# Substitutions in a three-helix minibinder against a colanic acid biosynthesis acetyltransferase

The target is a colanic acid biosynthesis acetyltransferase from Planctomycetota, possibly one domain of a longer protein. The binder is a 94-residue minibinder made of three helices.

Target sequence: MTCERLDYLSRTPVVVTFWTSLGSGVWRITNGTLFRFPLPIFNFLRVGLLRLFGAKIGRDVFVESSVRVDAPWNLVIGDEVKIEKCVVLNAIGGVSIGSKCQISPYAHFCSANHDYTELSMRVLACPIVIEEDCWIAVDSFVGPNTRIGAGSLLASRSTAFGDLPAKSLLVGEPARRLRSAGGLFDTRNLDSVT

Starting binder sequence: SHAVEKEFKELRKLLKELKKRLDELGEEIKEFKEENPDATPEEIQEMKDDFIEDNKDLFEAIKKSFKFILNNGSLDDMIELSELIKEYQKLLGI

The structures were predicted by computer, and each verdict on binding was computed from them, not measured.

In the starting model, helix 1 of the binder placed Leu22 and Leu25 near the target's Leu190 and Val193. Helix 2 ran along the middle of the site, from Lys48 near those same two residues, past Phe59, Lys63 and Phe66, to Leu70 and Asn71 beside the target's Trp135, Ala137 and Val138. Helix 3 covered the target's Val171, Arg179 and Ala181, and the binder's tail ended near Gly183. Each variant below is compared with the incumbent, the best design up to that point.

## K30Q

Lys30 sits on helix 1 and had no steady contact with the target. The substitution swapped its positive charge for a neutral, polar glutamine. It was predicted to be harmless, neither better nor worse in any clear way, and the incumbent stayed. Gln30 made no steady contact either, which probably explains the result: a side chain facing away from the target has little to change.

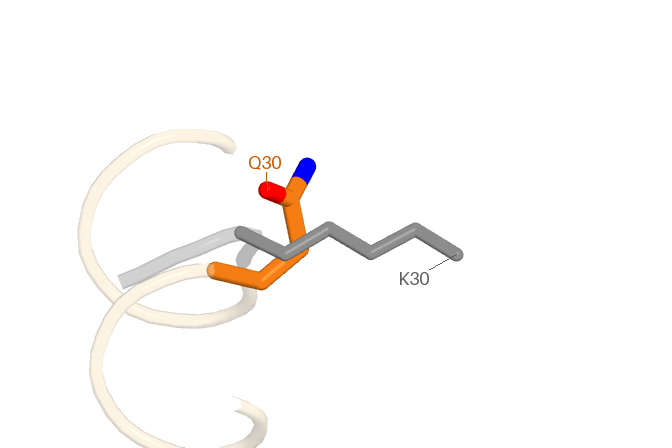
Close-up of K30Q, with the old side chain gray and the new one orange; no target residue (these would be blue) is close enough to be drawn. In every panel, a dashed line is a polar contact in that particular model; only those that persist from model to model count as bonds in the text.

## L25F with L70M

This variant carried two substitutions. Leu25, on helix 1, packed against the target's Val193. Leu70, on helix 2, was nestled among Trp135, Ala137, Leu153 and Ala155, while its backbone hydrogen-bonded with Ser156. The variant was predicted to bind more weakly and was dropped. The model found no binding pose it could trust, so there are no new contacts to read. Both replacements are hydrophobic, so a change of shape may be to blame, but the pair cannot be separated.

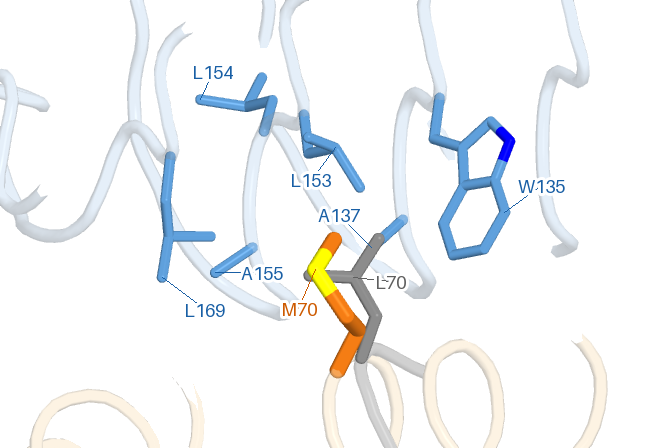
Close-up of L70M, with the target's Trp135, Ala137, Leu153, Leu154, Ala155 and Leu169.

## I52L with N71V

Both positions are on helix 2. Ile52 packed against the target's Thr187, Arg188 and Leu190. Asn71 hydrogen-bonded through its side chain to Ser104 and to the backbone of Val138, and also packed on Ala137 and Val138. With both substitutions in place, the modelled interface deteriorated badly, and the incumbent was kept. No reliable pose emerged. Valine's side chain cannot form hydrogen bonds, so the loss at position 71 is a plausible cause, though I52L came along with it.

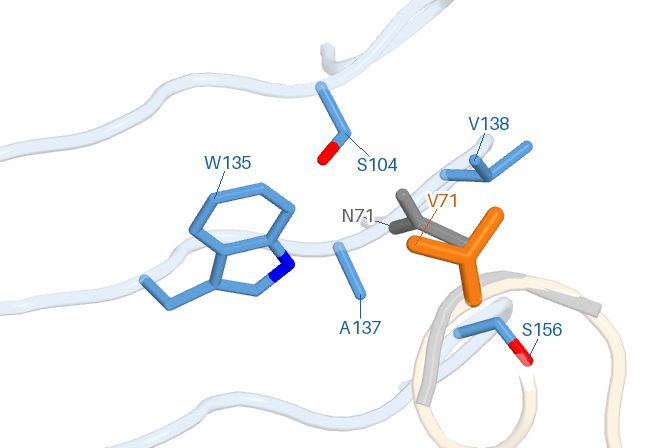
Close-up of N71V, with the target's Ser104, Trp135, Ala137, Val138 and Ser156.

## K48V

Lys48, on helix 2, did two jobs: its side chain hydrogen-bonded to the backbone of the target's Leu190 and Val193, and it packed against both residues. Valine is shorter and uncharged. By the model, this variant was far less likely to bind, and it was not carried forward. The pose could not be trusted. Since this was a single substitution, the drop belongs to position 48, and the likely reason is that valine's side chain cannot replace those hydrogen bonds.

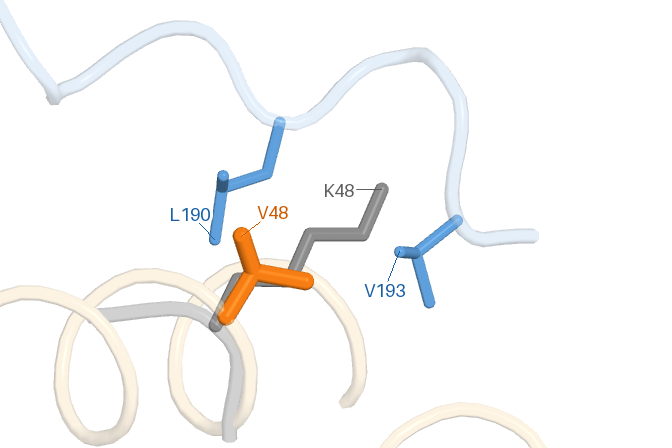
Close-up of K48V, laid onto the earlier design's pose, with the target's Leu190 and Val193.

## K67F

Lys67, on helix 2, lay against the target's Trp135 and Phe185, a charged side chain beside two aromatic ones. The substitution put a phenylalanine there. The variant was predicted to bind more tightly and became the new incumbent. Phe67 packed on the same two residues, and the backbone of the binder's Ser82 gained a hydrogen bond to Arg179. An aromatic ring probably suits these aromatic neighbors better than a charged chain does.

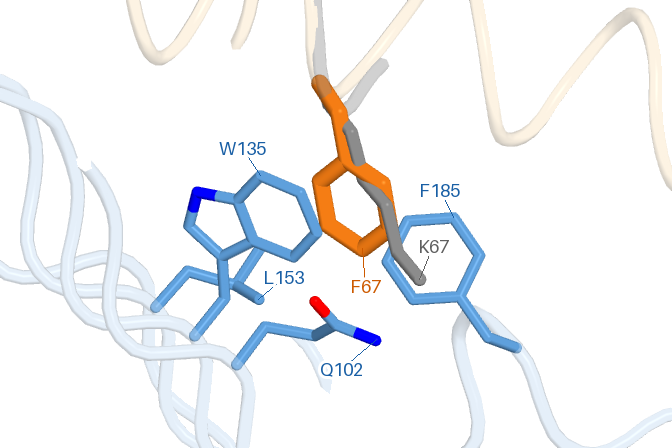
Close-up of K67F, with the target's Gln102, Trp135, Leu153 and Phe185.

## L91I

Leu91, near the end of helix 3, touched the target only through its backbone, which hydrogen-bonded to Ser192. Isoleucine has the same size and greasiness but branches differently. The modelled interface was essentially unchanged, so the incumbent stayed. The backbone hydrogen bond to Ser192 was still there. A contact made by the backbone presumably depends little on which of these two side chains is attached.

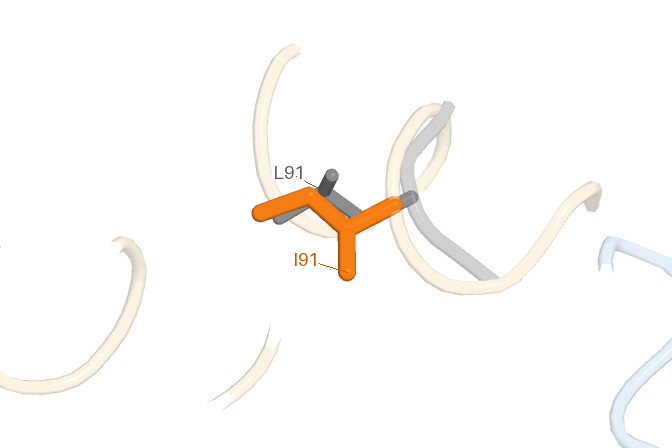
Close-up of L91I; no target residue is close enough to be drawn.

## F66H

Phe66, next door to the new Phe67 on helix 2, packed against the target's Leu184. Histidine is also a ring, but a smaller and more polar one. The substitution was predicted to be severely harmful, and it was discarded. The model gave no dependable pose for it. The likeliest reading is that a polar ring is a poor partner for a greasy leucine.

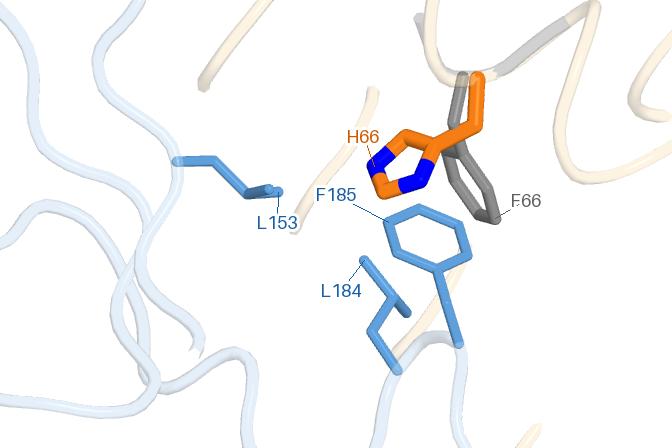
Close-up of F66H, laid onto the earlier design's pose, with the target's Leu153, Leu184 and Phe185.

## L70Q

Leu70 came up again, this time alone. It still sat among the target's Trp135, Ala137, Leu153 and Ala155, with backbone hydrogen bonds to Ser156. Glutamine is longer and polar. The variant was predicted to bind far more weakly, and the incumbent held its place. Once more the pose was not reliable. Burying a polar side chain among hydrophobic neighbors is costly, which probably accounts for the loss.

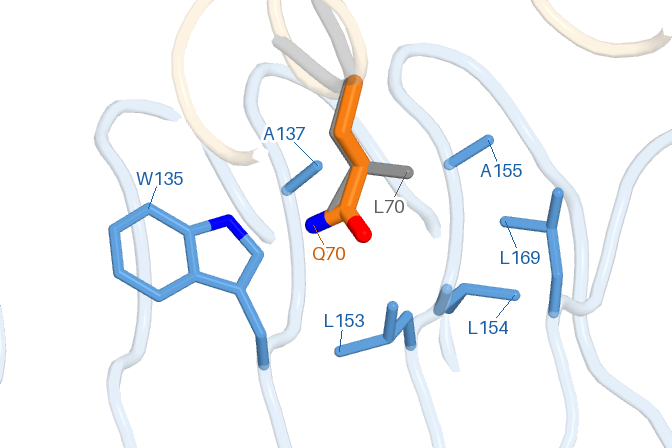
Close-up of L70Q, laid onto the earlier design's pose, with the target's Trp135, Ala137, Leu153, Leu154, Ala155 and Leu169.

## N71D

In the incumbent, the side chain of Asn71 hydrogen-bonded to the target's Trp135 and to the backbone of Val138, and it packed on both residues. Aspartate is nearly the same size but carries a negative charge. The modelled interface improved, and N71D was carried forward. Asp71 hydrogen-bonded to both Ser104 and Trp135 and kept its bond to the backbone of Val138. A charged group can form stronger hydrogen bonds than a neutral one, which may be the advantage here.

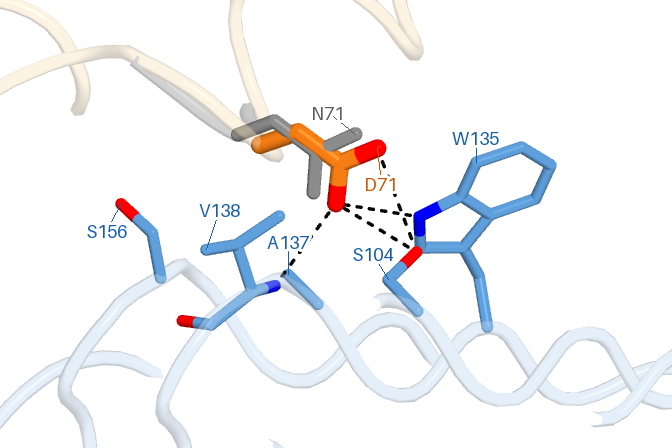
Close-up of N71D, with the target's Ser104, Trp135, Ala137, Val138 and Ser156.

## F67K with L75E

The first substitution returned position 67 to its original lysine, removing a phenylalanine that packed on the target's Trp135 and Phe185. The second changed Leu75, at the start of helix 3, which only grazed Val171. The variant was predicted to bind more weakly and was set aside. Lys67 gained a salt bridge with the target's Glu84 and a hydrogen bond to Ser104, but lost Phe185. Glu75 packed on Val171, while Asp71 lost its hydrogen bond to Trp135. The new polar contacts apparently did not make up for the lost aromatic packing, although L75E may share the blame.

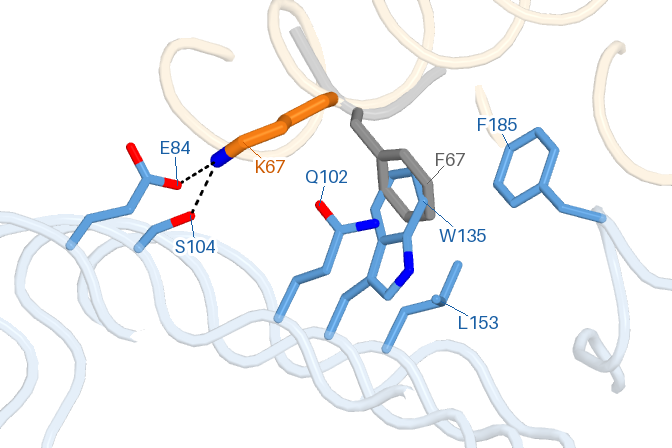
Close-up of F67K, with the target's Glu84, Gln102, Ser104, Trp135, Leu153 and Phe185.

## K90I

Lys90, on helix 3, came only marginally close to the target's Ser192. Isoleucine replaced its charge with a greasy side chain. This made no real difference to predicted binding, and the incumbent remained. Ile90 was just as marginal, though the backbone of Asp71 gained a hydrogen bond to Ser156. A position this far out on the rim probably has little influence.

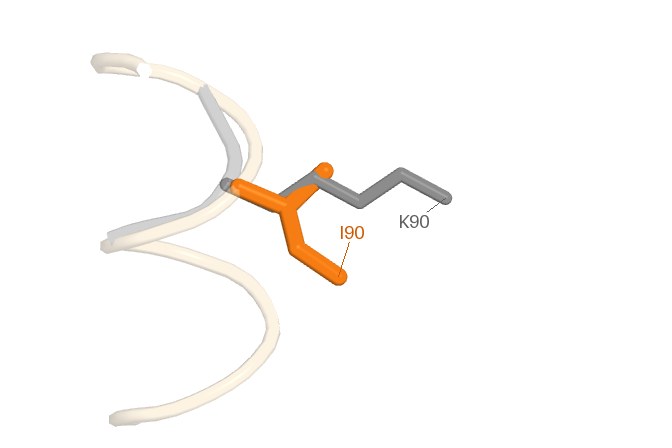
Close-up of K90I; no target residue is close enough to be drawn.

## I52V with I94V

Each substitution trimmed one carbon from a greasy side chain. Ile52 packed on the target's Thr187, Arg188 and Leu190, and Ile94, in the tail, packed on Gly183. The variant was more likely to bind, by the model, and both changes were kept. Val52 still packed on Thr187 and Leu190, and Val94 on Gly183. Lys48 gained a hydrogen bond to the backbone of Asn189, but several contacts elsewhere disappeared, including Phe66 on Leu184. The contacts do not clearly explain the gain, nor show which substitution earned it.

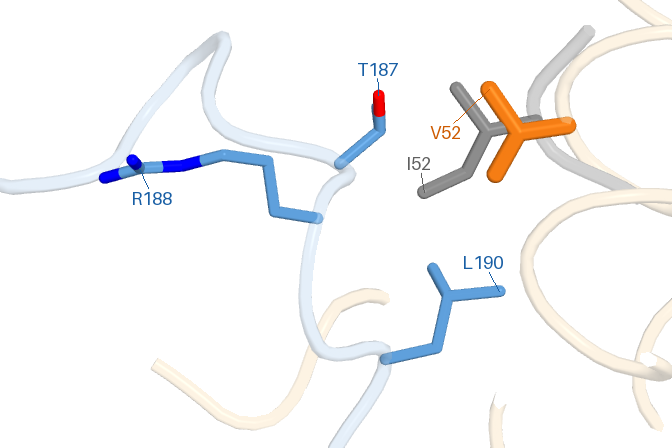
Close-up of I52V, with the target's Thr187, Arg188 and Leu190.

## L75Y with Y88M

Both positions are on helix 3. Leu75 only brushed the target's Val171, while Tyr88 packed on Leu184 and Phe185. With the two substitutions together, the variant was predicted to bind more tightly, and it became the incumbent. Tyr75 now packed properly on Val171, and Met88 held on to both Leu184 and Phe185. Phe66 also packed on Leu153 and Leu184. Tyrosine's greater size may explain its better reach, but the credit cannot be divided between the two.

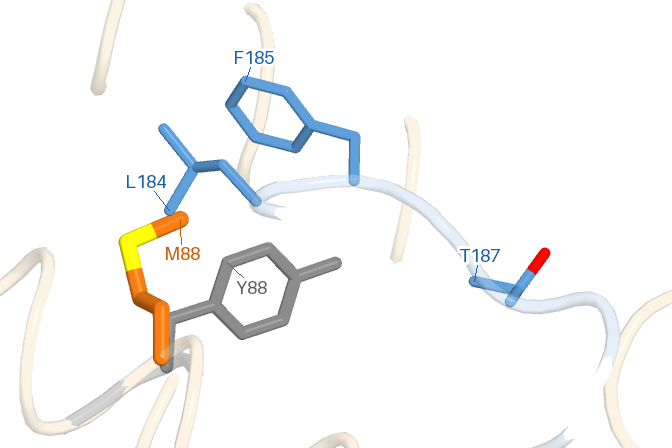
Close-up of Y88M, with the target's Leu184, Phe185 and Thr187.

## E83R

Glu83, on helix 3, formed a salt bridge with the target's Arg179. Arginine reversed the charge, placing like near like. Even so, predicted binding stayed about level, and the incumbent was retained. Arg83 made no steady contact with the target. The salt bridge seems to have contributed little, perhaps because charged groups at a surface are also well satisfied by water.

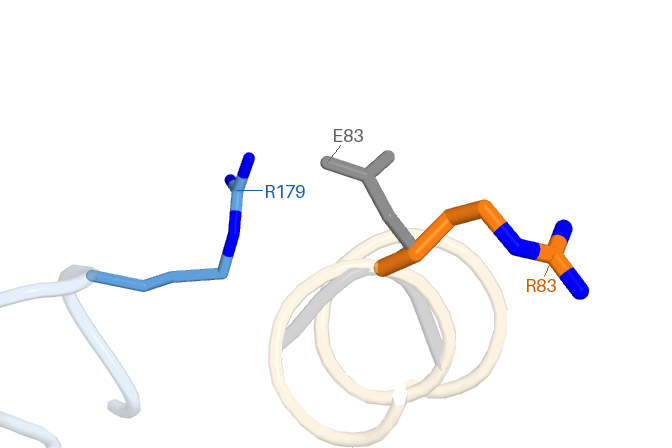
Close-up of E83R, with the target's Arg179.

## M78T with L92R

Met78, on helix 3, packed on the target's Ala155 and Val171. Leu92, near the end of that helix, packed on Phe185 and shared backbone hydrogen bonds with Asp191. The modelled interface deteriorated with both substitutions present, and neither was kept. Thr78 packed on Leu169 and Val171 but no longer on Ala155. Arg92 kept its earlier contacts and added a side-chain hydrogen bond to the backbone of Leu184. The smaller, more polar threonine may have filled its spot less well, but the two effects cannot be separated.

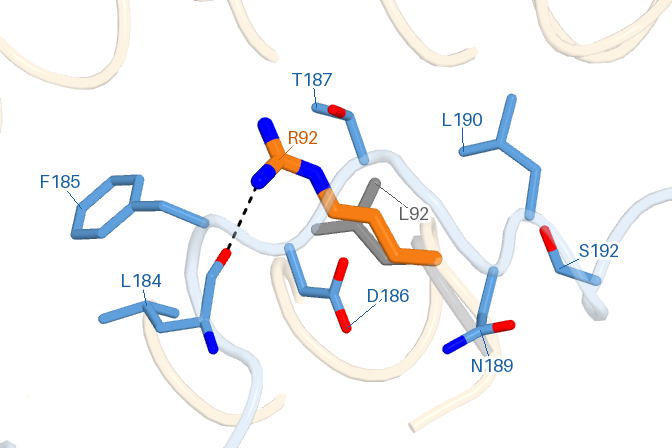
Close-up of L92R, with the target's Leu184, Phe185, Asp186, Thr187, Asn189, Leu190 and Ser192.

## K33A with E83R

E83R appeared again, now with a change on helix 1. The side chain of Lys33 hydrogen-bonded to the backbone of the target's Thr194, and Glu83 held its salt bridge with Arg179. Removing both interactions was predicted to be harmless, and the incumbent stood. Ala33 had no steady contact, Arg83 barely met Arg179, and Lys48 no longer packed on Val193. Both lost interactions were probably peripheral ones that the rest of the interface could spare.

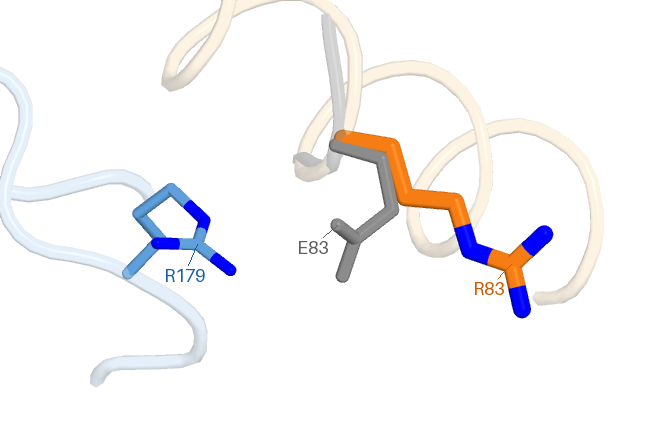
Close-up of E83R, with the target's Arg179.

## The final design

The best design overall was the incumbent left standing after L75Y with Y88M. It differs from the start by I52V, K67F, N71D, L75Y, Y88M and I94V, and is predicted to bind far more tightly than the starting design.

Final binder sequence: SHAVEKEFKELRKLLKELKKRLDELGEEIKEFKEENPDATPEEIQEMKDDFVEDNKDLFEAIKKSFFFILDNGSYDDMIELSELIKEMQKLLGV

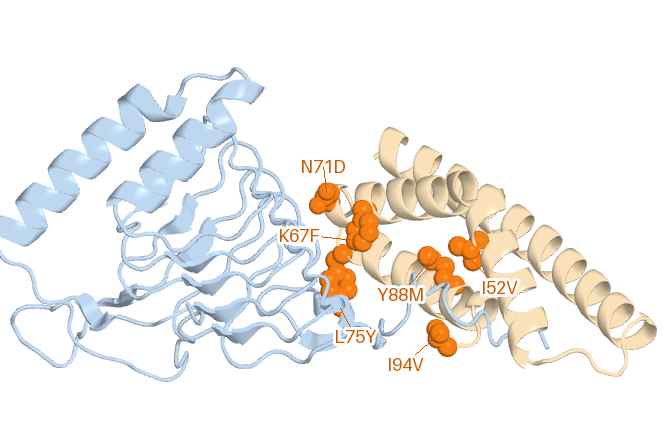
The whole final complex, with the target pale blue, the binder pale orange, and the side chains that differ from the start shown as orange spheres.

## What this target wants from a binder

The predictions favor a greasy core on helix 2, set against the target's Trp135, Leu153, Leu184 and Phe185. Position 66 wants phenylalanine rather than histidine, and position 70 wants leucine: glutamine was far worse there, and methionine fared poorly in company with L25F. At position 67 phenylalanine beat lysine, and the return to lysine, paired with L75E, went the other way.

Two polar anchors frame that core. Position 48 needs a side chain like lysine's, able to hydrogen-bond to the target's backbone around Leu190 and Val193. Position 71 needs one that can hydrogen-bond near Ser104, Trp135 and Val138. Aspartate was favored over asparagine, while valine was part of a variant that failed badly.

Other preferences are less certain because edits came together: valine at 52 and 94, tyrosine at 75 and methionine at 88. Keeping methionine at 78 and leucine at 92 also looks prudent.

Positions 30, 90 and 91 tolerated the changes made to them, and so did 33 and 83, despite their polar contacts. The main things to avoid are polar side chains in the greasy core and greasy ones at the two anchors. A new salt bridge or hydrogen bond at the edge is, by these predictions, no substitute for either.